# Designing a nanobody against an SCP2 domain-containing protein

Target, an SCP2 domain-containing protein from an Actinomycetes bacterium: MKLLSDEWLAFVSEQAAALPRSEGASLVMQHVVSGSPSGKVQCWVELRDGELVDLAVGKRADATCTITWTYEDALAALRGADLDVAFMRGRLKLDGDYRSFMYDLRPVFASPEGQALLAAVRSVTED

Starting nanobody, numbered sequentially along its chain: QVQLVETGGGLVQAGGSLRLSCVASGGTFSIYSMGWFRQAPGKERDFVAGIMWETGATYYQDSVKGRFTISRDNAKNTVYLQMNSLKPEDTAVYYCKAEIVYAGGRGELKDVWGRGTLVTVSS

In silico complex, binder last:
Amino acid sequence: MKLLSDEWLAFVSEQAAALPRSEGASLVMQHVVSGSPSGKVQCWVELRDGELVDLAVGKRADATCTITWTYEDALAALRGADLDVAFMRGRLKLDGDYRSFMYDLRPVFASPEGQALLAAVRSVTED
Amino acid sequence: QVQLVETGGGLVQAGGSLRLSCVASGGTFSIYSMGWFRQAPGKERDFVAGIMWETGATYYQDSVKGRFTISRDNAKNTVYLQMNSLKPEDTAVYYCKAEIVYAGGRGELKDVWGRGTLVTVSS
Repeated sequence: MKLLSDEWLAFVSEQAAALPRSEGASLVMQHVVSGSPSGKVQCWVELRDGELVDLAVGKRADATCTITWTYEDALAALRGADLDVAFMRGRLKLDGDYRSFMYDLRPVFASPEGQALLAAVRSVTED
Repeated sequence: QVQLVETGGGLVQAGGSLRLSCVASGGTFSIYSMGWFRQAPGKERDFVAGIMWETGATYYQDSVKGRFTISRDNAKNTVYLQMNSLKPEDTAVYYCKAEIVYAGGRGELKDVWGRGTLVTVSS
């Protein structure tokens, strides 16, 4: 599956059903991704206490955090590149509630369930 | 409004050491992170080291791990780069970068860059 394709997003949504509750990990994050095979792609993800509420292609007007990066950098992050390093290098730009993205989500993706989600998504994602 | 001022660059022999300092000042702000980048002649600007202000977590480019140490003084809004065992390939202009939030803003992170300080390592 290509990263950020409709089938990829559907797979992520399915896998995210296994995520445990993580109190405080609540946000609406807008992703702005440049340099994809289809050019610029926007998608949003809503989490409530670590659980997926919804996600879709497009722009969400009430997004609490906007994350701007390239398709290649998003692929690298999925493959295990350190987000703090990506941020420090200027490859990942944050606007709005950056703390919810950088700090509150960390326990979710550090959990065994979060790692299983990343591994499953990585296994189906094309370079 | 916030300005970053680097000091500590200069000429040093291979195997020597230098300590860079960068002070953030101007207005009312909080620091999310600070770090160092370098640009050698004909190369792109590249990450060297960074520190997350709240947690103190540090990050290094692989080529400088074990030789360079980043540290901070929270009270002075200052970041340091201790550079040991310097090599000719470390020759570059070193730039300080900070991610800051201005008081009274909407919580937006702003990139601020210093003017740079030249480090020359001769063999």

Every structure and binding outcome here comes from prediction, not measurement.

## Round 1

Binder Y32 rests on target F87, Y98 and Y103, binder M52 on target M88, and binder E108 lies near target D95. Does Y32F/M52F/E108L affect binding?

Predicted binding improves, and this becomes the baseline. F32 adds target M102, F52 adds target D84, F87 and M102, and L108 only grazes D95. Broader nonpolar packing and relief of charge repulsion may both contribute.

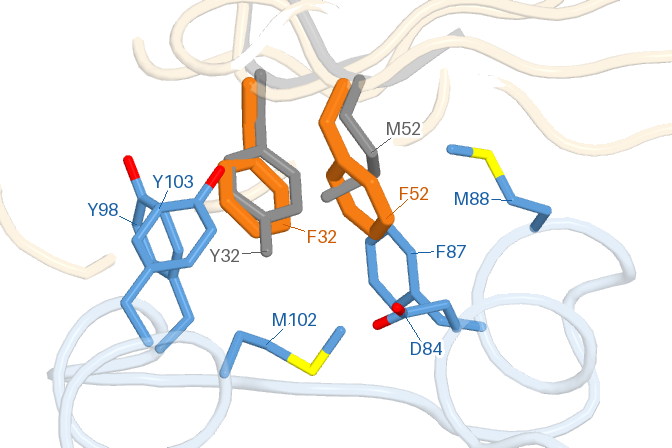
Y32F/M52F near target F87, M88 and M102, with old side chains gray, new ones orange and target residues blue. Dashes in these pictures mark polar contacts in a single prediction; only those that persist from model to model count as bonds in the text.

## Round 2

Binder F32, in CDR1, contacts target F87, Y98, M102 and Y103; binder E99, in CDR3, also meets F87. What does F32W/E99M do to predicted affinity?

It falls, so the baseline stays. Both positions keep their partners, and binder L109 gains target L94, so the contacts do not explain the loss.

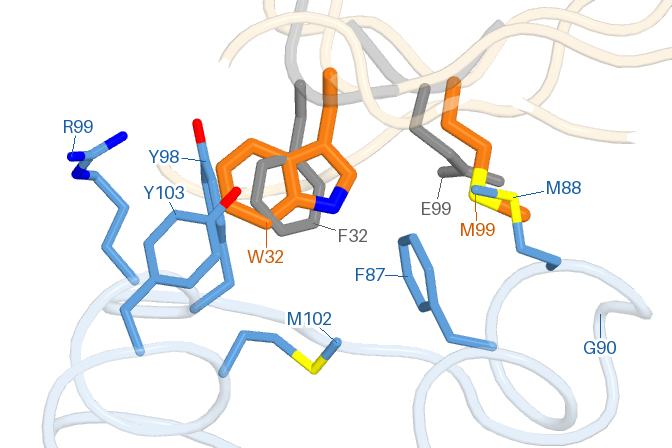
F32W/E99M beside target F87, Y98, M102 and Y103.

## Round 3

Binder F52, in CDR2, covers target D84, F87, M88 and M102. In CDR3, V101 meets target Y98, and G107 shares a backbone hydrogen bond with target G96. Does F52H/V101A/G107L tighten or loosen binding?

Modelled binding loosens greatly, and the changes are dropped. H52 hydrogen-bonds to target D84 and Y103 but loses F87 and M102. A101 scarcely reaches Y98, while L107 lies against it without the backbone bond. These losses probably outweigh the new contacts.

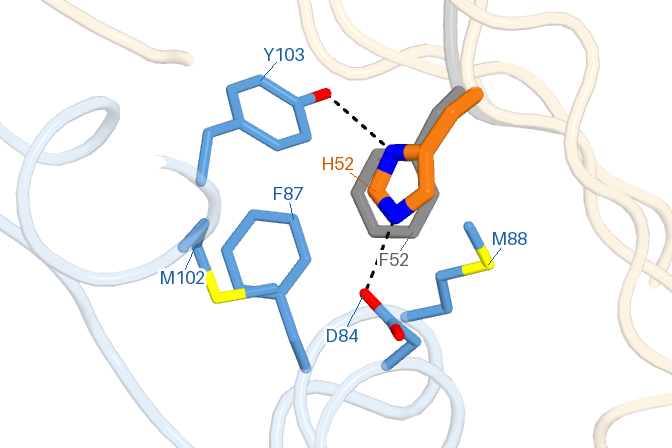
F52H among target D84, F87, M88, M102 and Y103.

## Round 4

Binder G50, in CDR2, skims target M88, which binder F52 also covers; binder G107 bonds to target G96. Does G50D/F52Y/G107N alter binding?

Predicted binding weakens sharply, and the baseline stands. No reliable binding arrangement emerges, so the new contacts are unknown. Placing aspartate's charge beside nonpolar M88 is one possible cause.

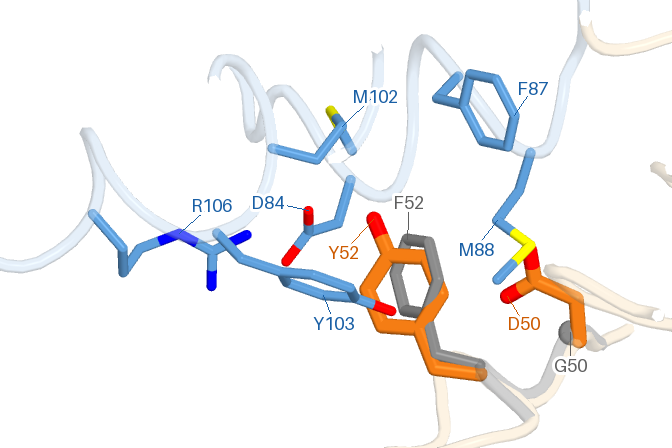
F52Y/G50D laid onto the earlier design's pose, near target D84, F87 and M88.

## Round 5

Binder G105 and R106, in CDR3, make no consistent contact with the target. How does predicted affinity respond to G105N/R106P?

It rises, and both changes join the baseline. N105 still has no regular partner, and P106 just brushes target Y98. The contacts do not explain the gain, though proline may stiffen the loop in a useful shape.

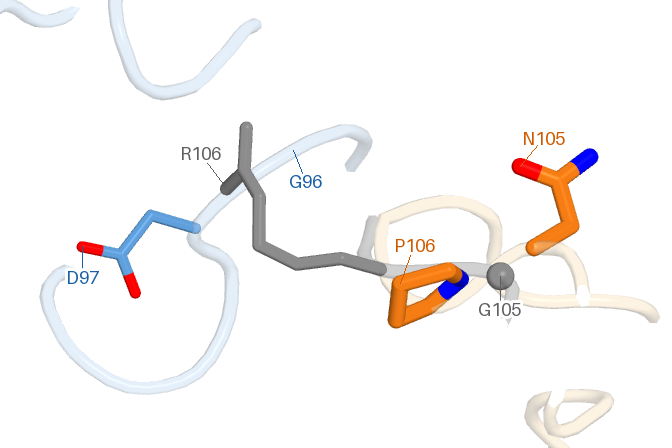
G105N/R106P near target G96 and D97.

## Round 6

Binder F32 sits against target F87, Y98, M102 and Y103, while its neighbor S33 grazes target F87 and M88. With F32R/S33G, is binding tighter or looser?

It is predicted to be much looser, so neither change is kept. R32 trades its packing for a salt bridge to target D84 and a hydrogen bond to Y103; G33 makes no lasting contact. Binder F52 loses F87 and M102, and binder D46 loses its salt bridge to target R89. Polar links seem a poor substitute for the ring's packing.

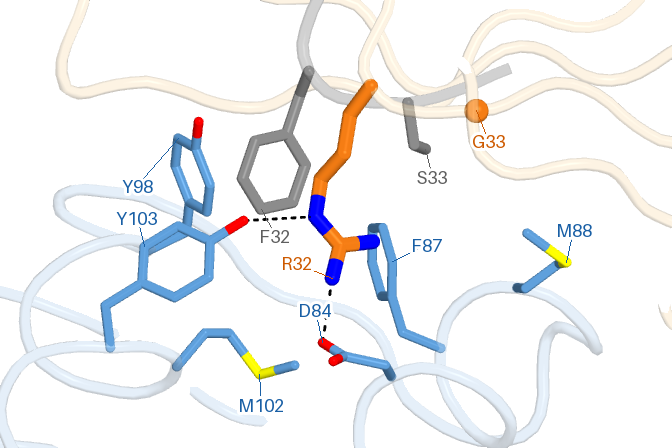
F32R/S33G with target D84, F87, M88 and Y103.

## Round 7

Binder F32 reaches target M102 among its partners, and binder S33 lightly touches target F87 and M88. Does F32Y/S33L make a difference to binding?

Computed binding weakens greatly, leaving the baseline in place. Y32 loses M102, while L33 presses on F87 and M88. The added hydroxyl may suit this nonpolar spot poorly, and leucine may crowd it.

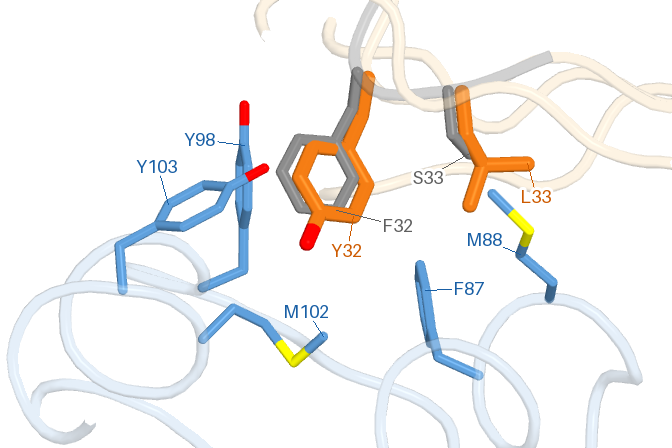
F32Y/S33L beside target F87, M88 and M102.

## Round 8

Binder F32 and F52 both contact target F87 and M102, and binder S33 skims target F87 and M88. What happens to predicted affinity with F32Y/S33A/F52M?

It falls, and the baseline holds. Y32 and M52 both lose M102, M52 also loses F87, and A33 only brushes M88. Binder T55 leaves target Y103. Restoring these two starting residues removes packing gained in round 1, suggesting that it matters, although S33A clouds the comparison.

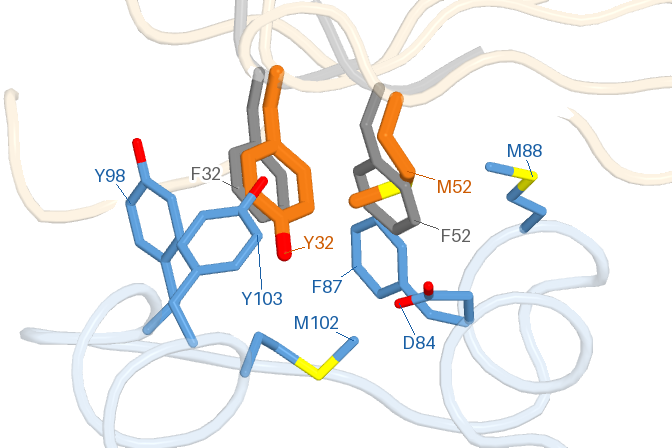
F32Y/F52M among target F87, M88, M102 and Y103.

## Round 9

Binder F32 and F52 share target F87 and M102. Binder Y59, in CDR2, lies on target D84 and V85, hydrogen-bonding to D84. Does F32L/F52Y/Y59M tighten or loosen binding?

Modelled binding loosens, so the changes are discarded. L32 loses target M102 and Y103. Y52 keeps its packing and bonds to D84, while M59 gives up its bond and adds target M88. Leucine's smaller surface plausibly contributes to the decline.

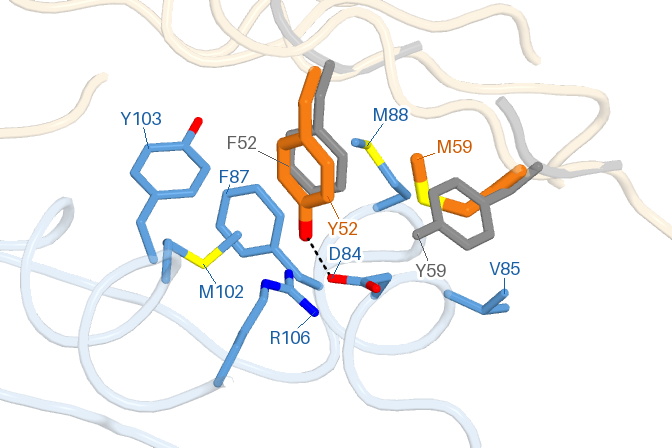
F52Y/Y59M near target D84, V85 and M88.

## Round 10

Binder I51 barely reaches target M88, and binder G107 bonds to the backbone of target G96. Does I51S/G107R affect binding?

Apparently not: predicted binding is about the same, and the baseline is retained. S51 remains peripheral, while R107 keeps the bond and also leans on G96. A bond between backbones needs no particular side chain, which may explain the tolerance.

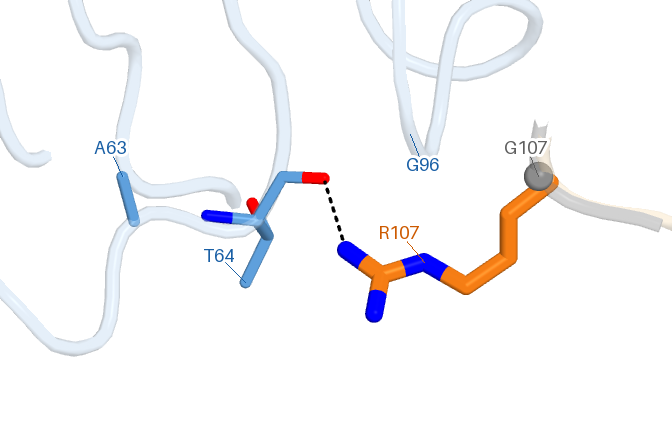
G107R with target A63, T64 and G96.

## Round 11

Binder A57 in CDR2 and D111 in CDR3 have no steady partners, while binder E99 rests on target F87. How does A57R/E99V/D111E shift predicted affinity?

It rises greatly, giving a new baseline. R57 forms a salt bridge with target D84, hydrogen-bonds to the backbone of target M102, and lies against target R106 despite their like charges. V99 keeps F87, and E111 grazes target G90. Elsewhere, binder E54 gains a hydrogen bond to target Y103, while binder Y59 loses its bond to D84. Arginine's charge pairing and valine's nonpolar match to F87 could both help; neither is tested alone.

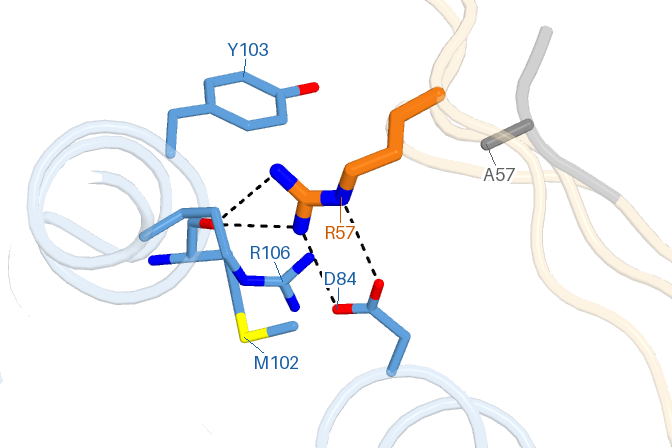
A57R among target D84, M102, Y103 and R106.

## Round 12

Binder F32 and F52 now share target F87, M102 and Y103, and binder V101 meets target Y98. With F32I/F52Q/V101L, is binding tightened or loosened?

It is predicted to loosen markedly, and the baseline stays. I32 retains only F87 and Y98. Q52 touches Y103 and bonds to target D84 but loses F87 and M102, while L101 has no stable contact. The shrunken nonpolar interface is the likely cause.

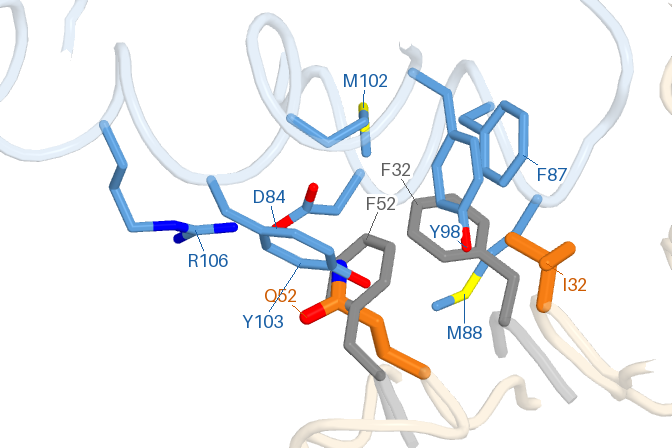
F32I/F52Q beside target D84, F87, Y98 and Y103.

## Round 13

Binder F32 nestles among target F87, Y98, M102 and Y103. Binder K97, in CDR3, rests on target M88 and hydrogen-bonds to its backbone. Does F32D/K97R influence binding?

Predicted binding weakens severely, so both changes are dropped. D32 hardly touches the target's rings. R97 keeps the backbone bond but sits near positively charged target K93. Lost packing, a charge in nonpolar surroundings and repulsion may all contribute.

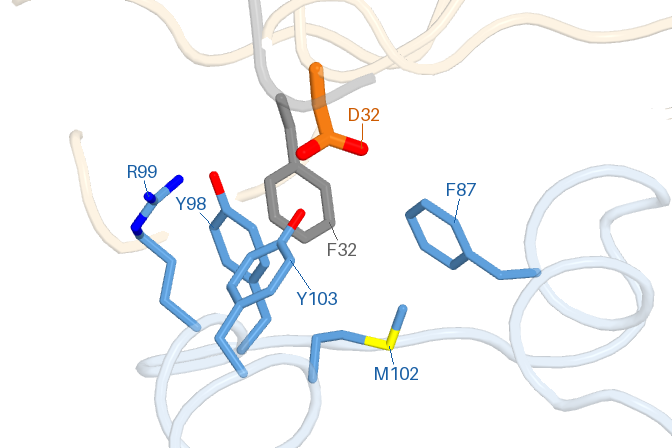
F32D near target F87, Y98, M102 and Y103.

## Round 14

Binder S33 skims target F87 and M88, binder T55 contacts target Y103, and binder V99 meets F87. What does S33A/T55S/V99F do to predicted affinity?

It falls, and the baseline stands. A33 and F99 both settle against M88, but S55 barely reaches Y103. Binder F52 also loses Y103, and binder F37 loses M88. The bulky new ring may displace neighbors, while serine lacks threonine's methyl group for packing.

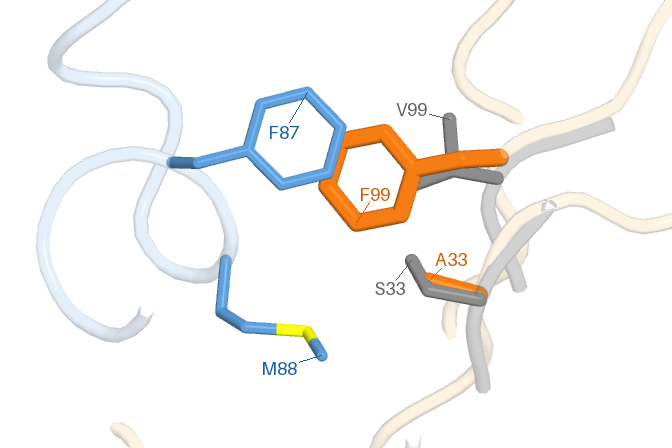
S33A/V99F beside target F87 and M88.

## Round 15

Binder F52 spans target D84, F87, M102 and Y103, and binder G107 bonds to target G96. Does F52N/G107S tighten or loosen binding?

Computed binding loosens, and neither change is kept. N52 holds only Y103, now with a hydrogen bond, and S107 loses the backbone bond. Binder R57 gains a salt bridge to target D82 but loses its bond to M102. A small amide apparently cannot replace the ring's broad contact, though the lost bonds may also matter.

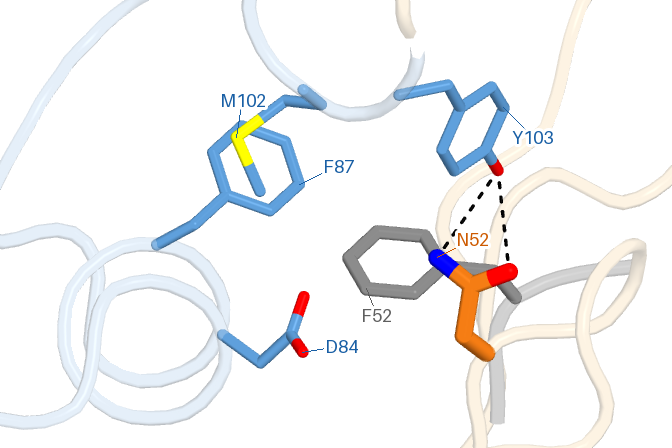
F52N among target D84, F87, M102 and Y103.

## Round 16

Binder G35, in CDR1, grazes target M88, while binder F52 covers target D84, F87, M102 and Y103. How does predicted affinity respond to G35P/F52G?

It falls steeply, so the baseline holds. P35 rests on M88, but G52 merely brushes that residue, and binder E54 loses its bond to Y103. Removing the ring probably leaves a gap, and proline may strain the backbone.

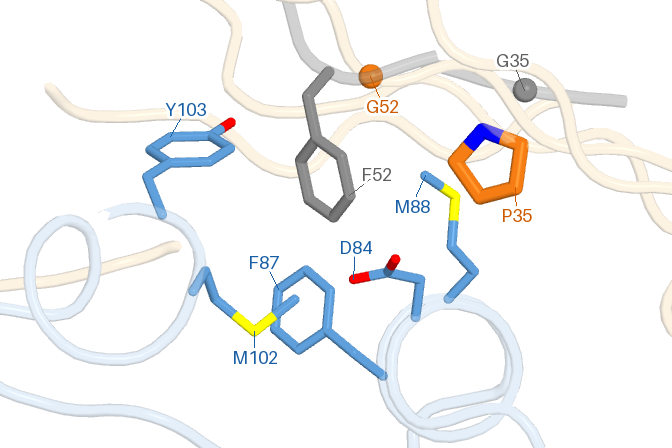
G35P/F52G near target F87, M88, M102 and Y103.

## What the target wants

The best design by prediction comes from round 11 and carries Y32F/M52F/A57R/E99V/G105N/R106P/E108L/D111E: QVQLVETGGGLVQAGGSLRLSCVASGGTFSIFSMGWFRQAPGKERDFVAGIFWETGRTYYQDSVKGRFTISRDNAKNTVYLQMNSLKPEDTAVYYCKAVIVYAGNPGLLKEVWGRGTLVTVSS

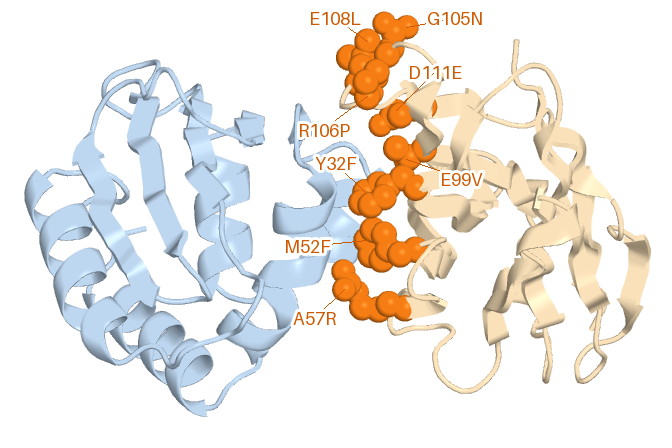
The whole final complex, with the target pale blue, the binder pale orange and side chains that differ from the start as orange spheres.

The predictions favor phenylalanine at binder positions 32 and 52, together covering target F87, Y98, M102 and Y103. Binder V99, V101 and L109 extend this nonpolar contact, and binder T55 meets Y103. Framework F37 and F47 of the binder rest on target M88 and R89.

Around this core, the favored design pairs opposite charges: binder R57 with target D84, binder D46 with target R89, and binder E54 with target R99. Binder K97 and G107 hydrogen-bond to the target's backbone, while the binder's N105/P106 pair is favored despite little contact.

The predictions disfavor variants with smaller, polar or charged residues at binder positions 32 and 52, even when they add hydrogen bonds. Variants with tyrosine at either position, tryptophan at 32, or extra bulk at 33 or 99 also fare worse. Because changes always come in groups, these preferences for individual positions remain inferences.